The target was a bacterial FAS1 domain-containing protein: MLKRIAKVFTFIIAAVTFSTIAHANHHGMKKDIVDVAVENGSFTTLVAAVKAGGLVDTLKGEGPFTVFAPTDEAFAKLPEGTVEMLLKPENKDKLVAILTYHVVAGKVMAADVVTIDSAATVQGGMLAVSTNGEMVMINDAKVVAADVKASNGVIHVIDTVLMPK

The starting binder was a nanobody, numbered sequentially along its chain: EVQLVESGGGVVQPGGSLRLSCAASGFTISSVAMYWYRQAAGIERELIASISIDGSTSYVDSVKGRFTISRDNSENTMYLQMNSLRAEDTGLYYCASVVIERGPGGRFLKYWGQGTLVTVSS

Predicted starting complex, target first:
Amino acid sequence: MLKRIAKVFTFIIAAVTFSTIAHANHHGMKKDIVDVAVENGSFTTLVAAVKAGGLVDTLKGEGPFTVFAPTDEAFAKLPEGTVEMLLKPENKDKLVAILTYHVVAGKVMAADVVTIDSAATVQGGMLAVSTNGEMVMINDAKVVAADVKASNGVIHVIDTVLMPK
Amino acid sequence: EVQLVESGGGVVQPGGSLRLSCAASGFTISSVAMYWYRQAAGIERELIASISIDGSTSYVDSVKGRFTISRDNSENTMYLQMNSLRAEDTGLYYCASVVIERGPGGRFLKYWGQGTLVTVSS
């Protein structure tokens, strides 16, 4: 229990910074998870993948959703050619499985994430929650920014693409 | 109309077994991920097991080795076999599913059952 509290404190500091910016803009603009990812500029590969998977409208839905969003740098860690292969129309089902493995149905804030050992994904597999030192880990991915708010959910930024087993 | 109906709950002694059923109608269970959750009194609903579209199963640590999720596509029914039950397993057990609609106007459609009560007491 005490270890999870320490994870929450580290995680929340990063999330508060993003939440302050989102709060000011959120009252003037109704930006869903897709809008936030597009405007950020660090998620161009994720946005392209969501479009190719046919999930744009799905992720703009009423929610609430939690998305573990890999950065473009996270996608760059994949073996050369992986993204190009997944974006081919014949691989759409595999792409959707990978994308929905990044989605939890429900609003799971950083404080809630660190109180659980696992989270159910829309894909159906579970994400393991752990710590490595003071960093929160989702499977092998580090959460680098948490609690990025959107009108229909929350984004947690991760440094590694989550791959279903 | 989509429905999920749990059954099989009851009162059992510690160390006992129960099998829960989740009968689905309005969709085909082989085409979606399905989940078991439980809720003890005064606690938020928690995930315990899941089965993905491809049939892969996952469990939280507190139930690994004791609980087995499965499905019978011909009966359109998911099961949770619960063995070696403990007092802390007492709670209301829910099945859930998420249907993925792709393309224009698509949605994630989340469905819950009504719950079935499991009481583990001596």

All structures and outcomes described here were computed, and none was measured by experiment.

Round 1 set S50V against the starting sequence, the initial working design, and the predicted advantage went to the working design. In the binder's CDR2, S50 had hydrogen-bonded to the backbone of target G124. The variant could not be placed reliably on the target, but valine lacks a hydroxyl, so loss of that bond was a plausible cause.

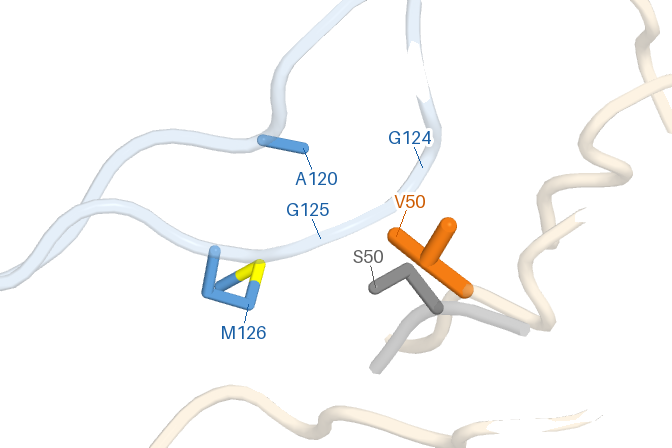
S50V is shown with the old side chain in gray, the new one in orange, and target A120, G124, G125 and M126 in blue. Dashes in these pictures mark polar contacts in a single prediction; a bond that most other predictions lack is treated as absent in the text.

In round 2, G103V+F108N made the predicted interaction far weaker, leaving no dependable binding geometry. In CDR3, G103 had shared a backbone hydrogen bond with target G54, while F108 had nestled among target T58, L59, F65, T100, V103 and V122. Polar asparagine is a poor match for that largely hydrophobic patch, and valine restricts a backbone more than glycine does. Either edit could have been responsible.

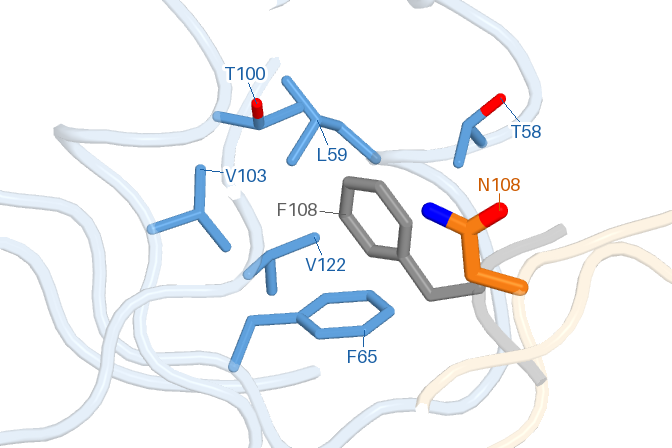
F108N is overlaid on the earlier design's pose, beside target T58, L59, F65, T100, V103 and V122.

A33G, in round 3, was expected to make a far looser binder than the working design. A33 of CDR1 had only grazed target V122, Q123 and G124, and the variant's placement was uncertain. Such light contacts did not explain so large a loss, although the methyl group may have helped the nanobody hold its local shape.

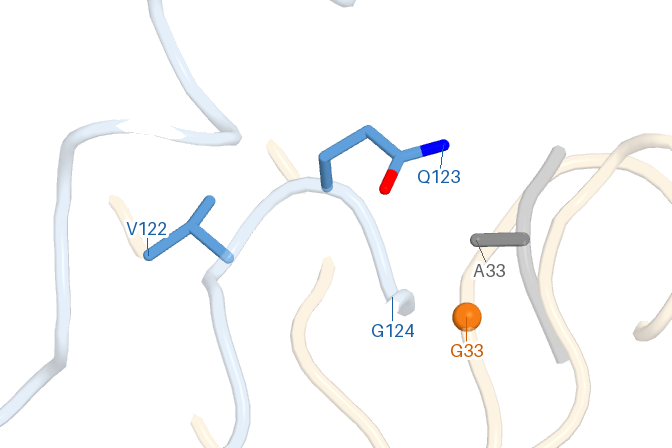
A33G is shown near target V122, Q123 and G124.

The E101Q variant of round 4 was predicted to associate with the target more readily than the working design. This CDR3 residue hydrogen-bonded to target T58 through its backbone both before and after, so the contacts offered no explanation. Removing a negative charge may have suited a target region that includes D57 and E62. E101Q was carried forward.

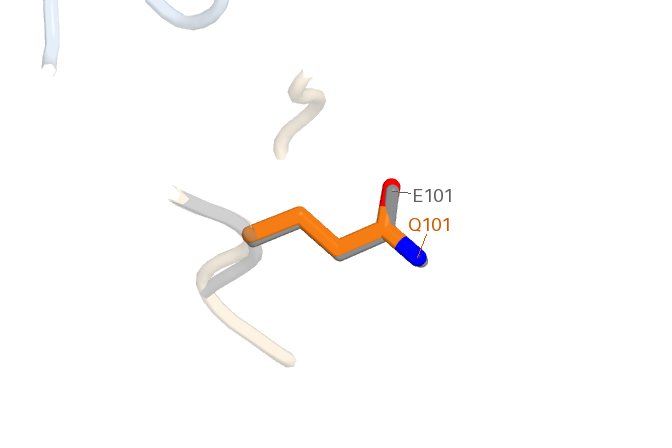
E101Q is shown with no target residue near enough to be drawn.

In round 5, the binder bearing R107E+F108W fell far short of the working design in predicted binding and had no clear docking position. Binder R107 had only brushed target T58, whereas F108 had occupied the patch around target L59 and F65. The larger tryptophan may have fitted poorly, or the reversed charge may have repelled target E62.

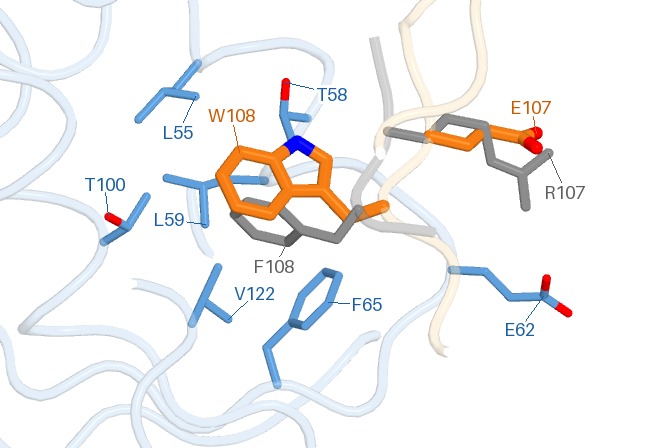
R107E+F108W is overlaid on the earlier design's pose, near target T58, L59, E62, F65 and V122.

With I100Q in place for round 6, the modelled binder appeared to underperform the working design by a wide margin. I100 of CDR3 had rested against target T100 and V122. No trustworthy complex emerged with glutamine, whose polar amide was probably a poor substitute for a branched hydrocarbon against those methyl-bearing side chains.

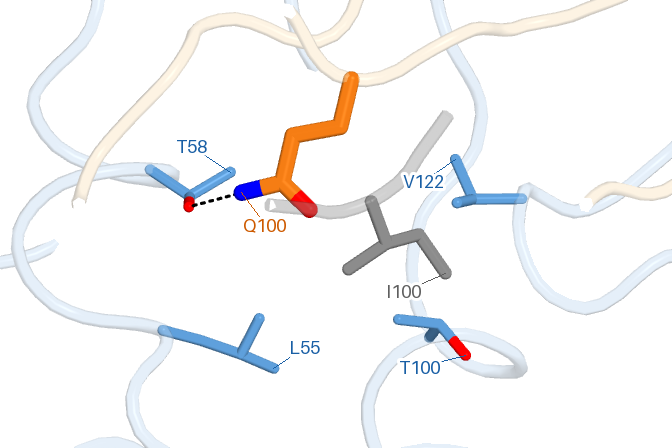
I100Q is shown beside target L55, T58, T100 and V122.

Round 7 compared S58N+I100R with the working design, and the prediction strongly favored the working design. S58 of CDR2 had lain against target M126, and binder I100 against target T100 and V122; the new contacts could not be established. A long, charged arginine plausibly disrupted the nonpolar packing at position 100, though asparagine may have added to the loss.

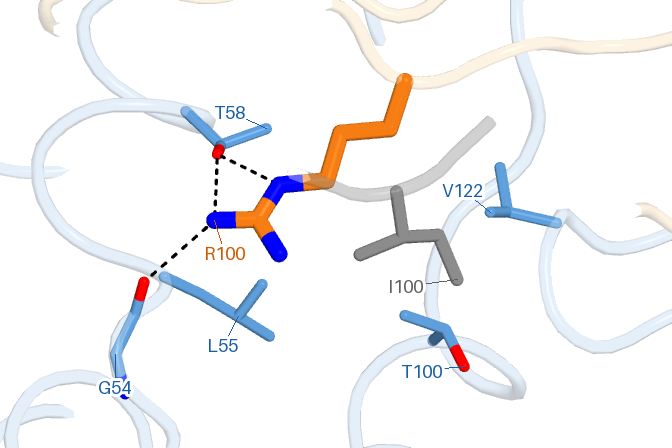
I100R is shown beside target G54, L55, T58, T100 and V122.

In round 8, G106F greatly weakened the computed interaction. G106 of CDR3 had formed a backbone-to-backbone hydrogen bond with T58, in a target helix. Glycine permits close approach and unusual backbone angles, so a bulky ring may have displaced or reshaped the loop, but the variant's model was too uncertain to show this.

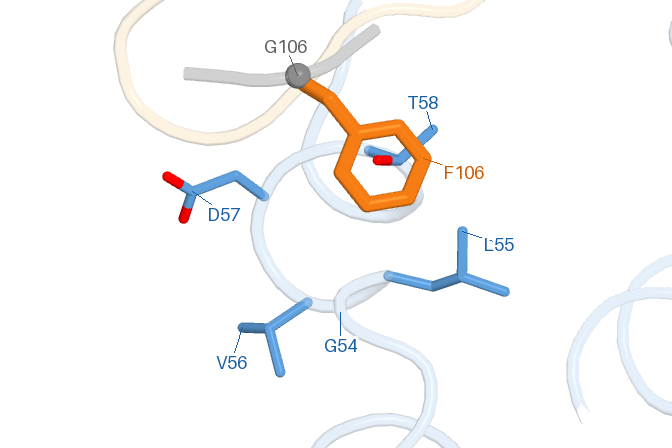
G106F is overlaid on the earlier design's pose, next to target G54 through T58.

I100A+G105M, in round 9, was predicted to give a much looser binder, with no settled position on the target. Alanine kept binder position 100 nonpolar but shortened its reach toward target T100 and V122. Methionine replaced a CDR3 glycine whose backbone had hydrogen-bonded to target D57. Lost packing, a strained loop or both could have accounted for the result.

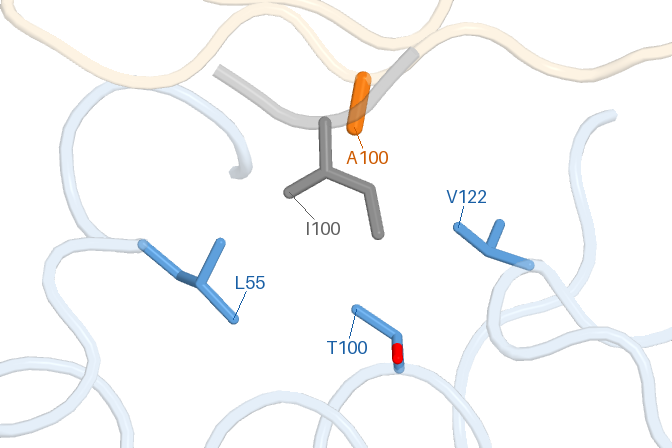
I100A is shown near target L55, T100 and V122.

The S50M+G106N variant of round 10 was expected to associate far less readily than the working design, and its contacts were unresolved. The edits removed the serine hydroxyl that had bonded to target G124 and added a side chain where the binder's backbone had met target T58. Together with rounds 1 and 8, this suggested that both sites preferred their small original residues.

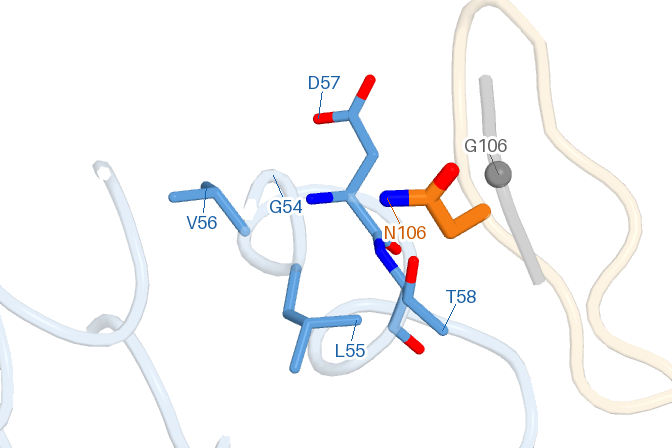
G106N is overlaid on the earlier design's pose, alongside target G54 through T58.

In round 11, the binder bearing I100R+F108L greatly underperformed the working design in the prediction and yielded no reliable complex. Both original side chains had leaned on target V122, so the pair introduced a charge and removed an aromatic ring within one hydrophobic cluster. This round alone could not separate the two effects.

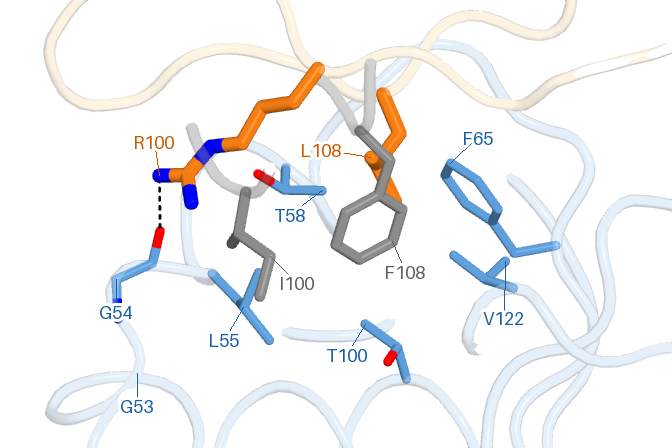
I100R+F108L is shown with target L55, T58, F65, T100 and V122.

With only F108L in place for round 12, the modelled binder appeared roughly to match the working design. Leucine still met target F65 and V122 but gave up the packing against T58, L59, T100 and V103. A smaller hydrophobic side chain thus seemed sufficient, which pointed to I100R as the main liability in round 11. The working design kept F108.

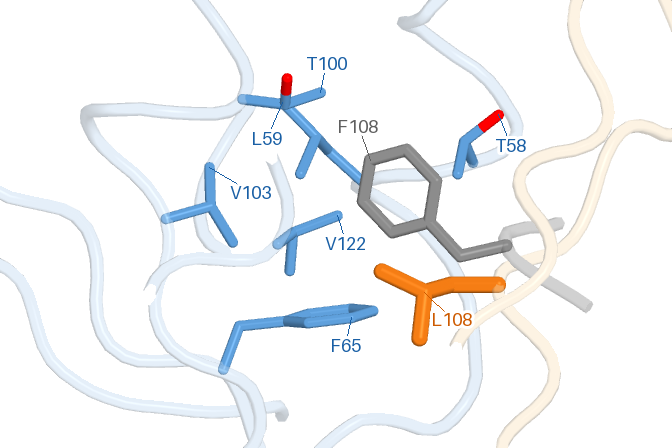
F108L is shown among target T58, L59, F65, T100, V103 and V122.

Round 13 set I53Y+R102W against the working design, and the predicted advantage went to the variant. In CDR3, R102 had formed a salt bridge with target D93 and touched V96. Tryptophan gave up the bridge and lay against target G54, L55 and V96, a surface suited to a broad, largely nonpolar ring. In CDR2, I53 had skimmed target Q123, and tyrosine made similarly light contact with D93, A97 and Q123.

Elsewhere, binder V98 gained packing against target A105, binder I100 lost its packing with target T100, and binder Y35 lost both its hydrogen bond to target V122 and its packing with G124. The tryptophan's new contacts may have outweighed these losses, but neither edit was tested alone. Both were carried forward.

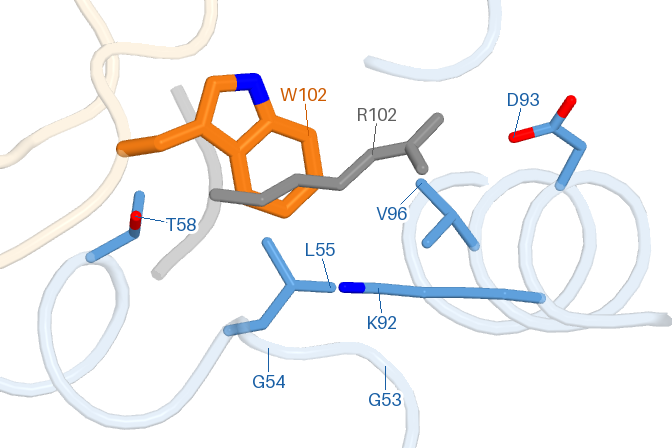
R102W is shown with target G54, L55, D93 and V96.

In round 14, K110Q made the predicted interaction stronger than that of the updated working design. K110 of CDR3 had hydrogen-bonded to the backbone of target A105. Glutamine scarcely reached that residue, and binder V98 lost its packing there too, so the contacts did not account for the gain. One possibility was that a neutral amide cost less than a charge to shield from water. K110Q joined the working design.

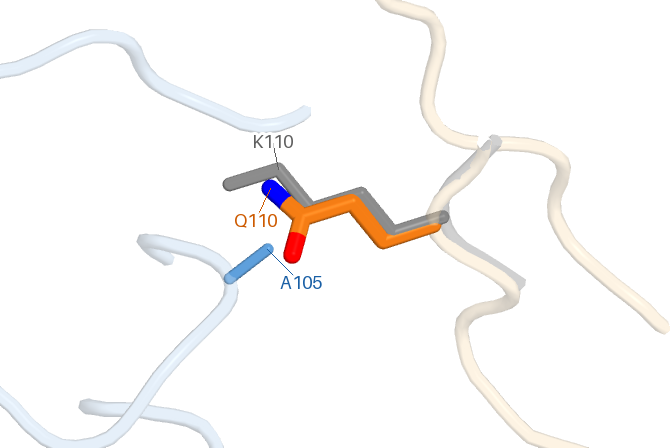
K110Q is shown beside target A105.

R107H, in round 15, was expected to make the binder far looser. In the working design, R107 of CDR3 now lay against target G61 and E62 and formed a salt bridge with E62. Histidine preserved the packing but replaced the bridge with a hydrogen bond to the E62 backbone. Being shorter and mostly uncharged, it probably could not supply arginine's attraction to the carboxylate. R107 was retained.

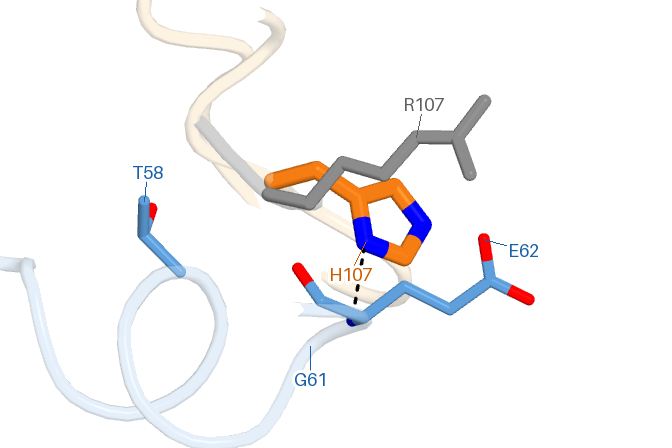
R107H is shown near target T58, G61 and E62.

The best design overall carried I53Y+E101Q+R102W+K110Q and was predicted to bind far better than the start: EVQLVESGGGVVQPGGSLRLSCAASGFTISSVAMYWYRQAAGIERELIASISYDGSTSYVDSVKGRFTISRDNSENTMYLQMNSLRAEDTGLYYCASVVIQWGPGGRFLQYWGQGTLVTVSS

Its interface was modelled with confidence. In this model, binder Y53 was more engaged than in round 13, hydrogen-bonding to target T100 and the V122 backbone while resting against Q123.

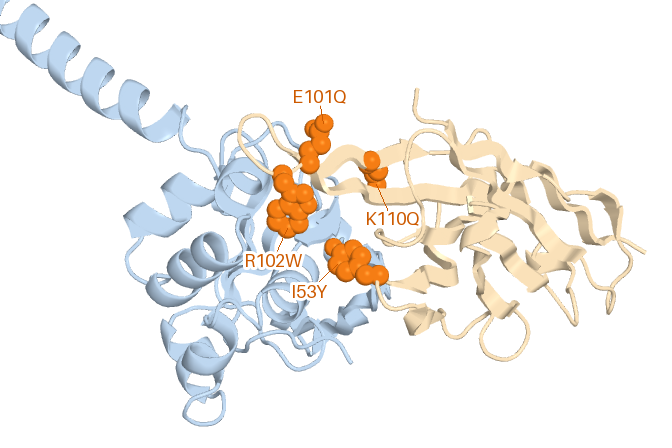
The final complex is shown with the target in pale blue, the binder in pale orange, and side chains that differ from the start as orange spheres.

For this target, the predictions favored a hydrophobic CDR3 surface: isoleucine at binder position 100 against target V122, phenylalanine or leucine at 108 against target F65 and V122, and tryptophan at 102 against target G54, L55 and V96, accompanied by tyrosine at 53. They preferred arginine at 107, opposite target E62, and neutral glutamine at 101 and 110. Along the target stretch from A119 to M126, binder Y35 and S50 supplied hydrogen bonds to the backbone, with packing from L47, S52, S58 and V60. The predictions disfavored polar or charged residues at binder position 100, larger nonpolar replacements for S50, a side chain at G106, histidine at 107, and removal of the A33 methyl group.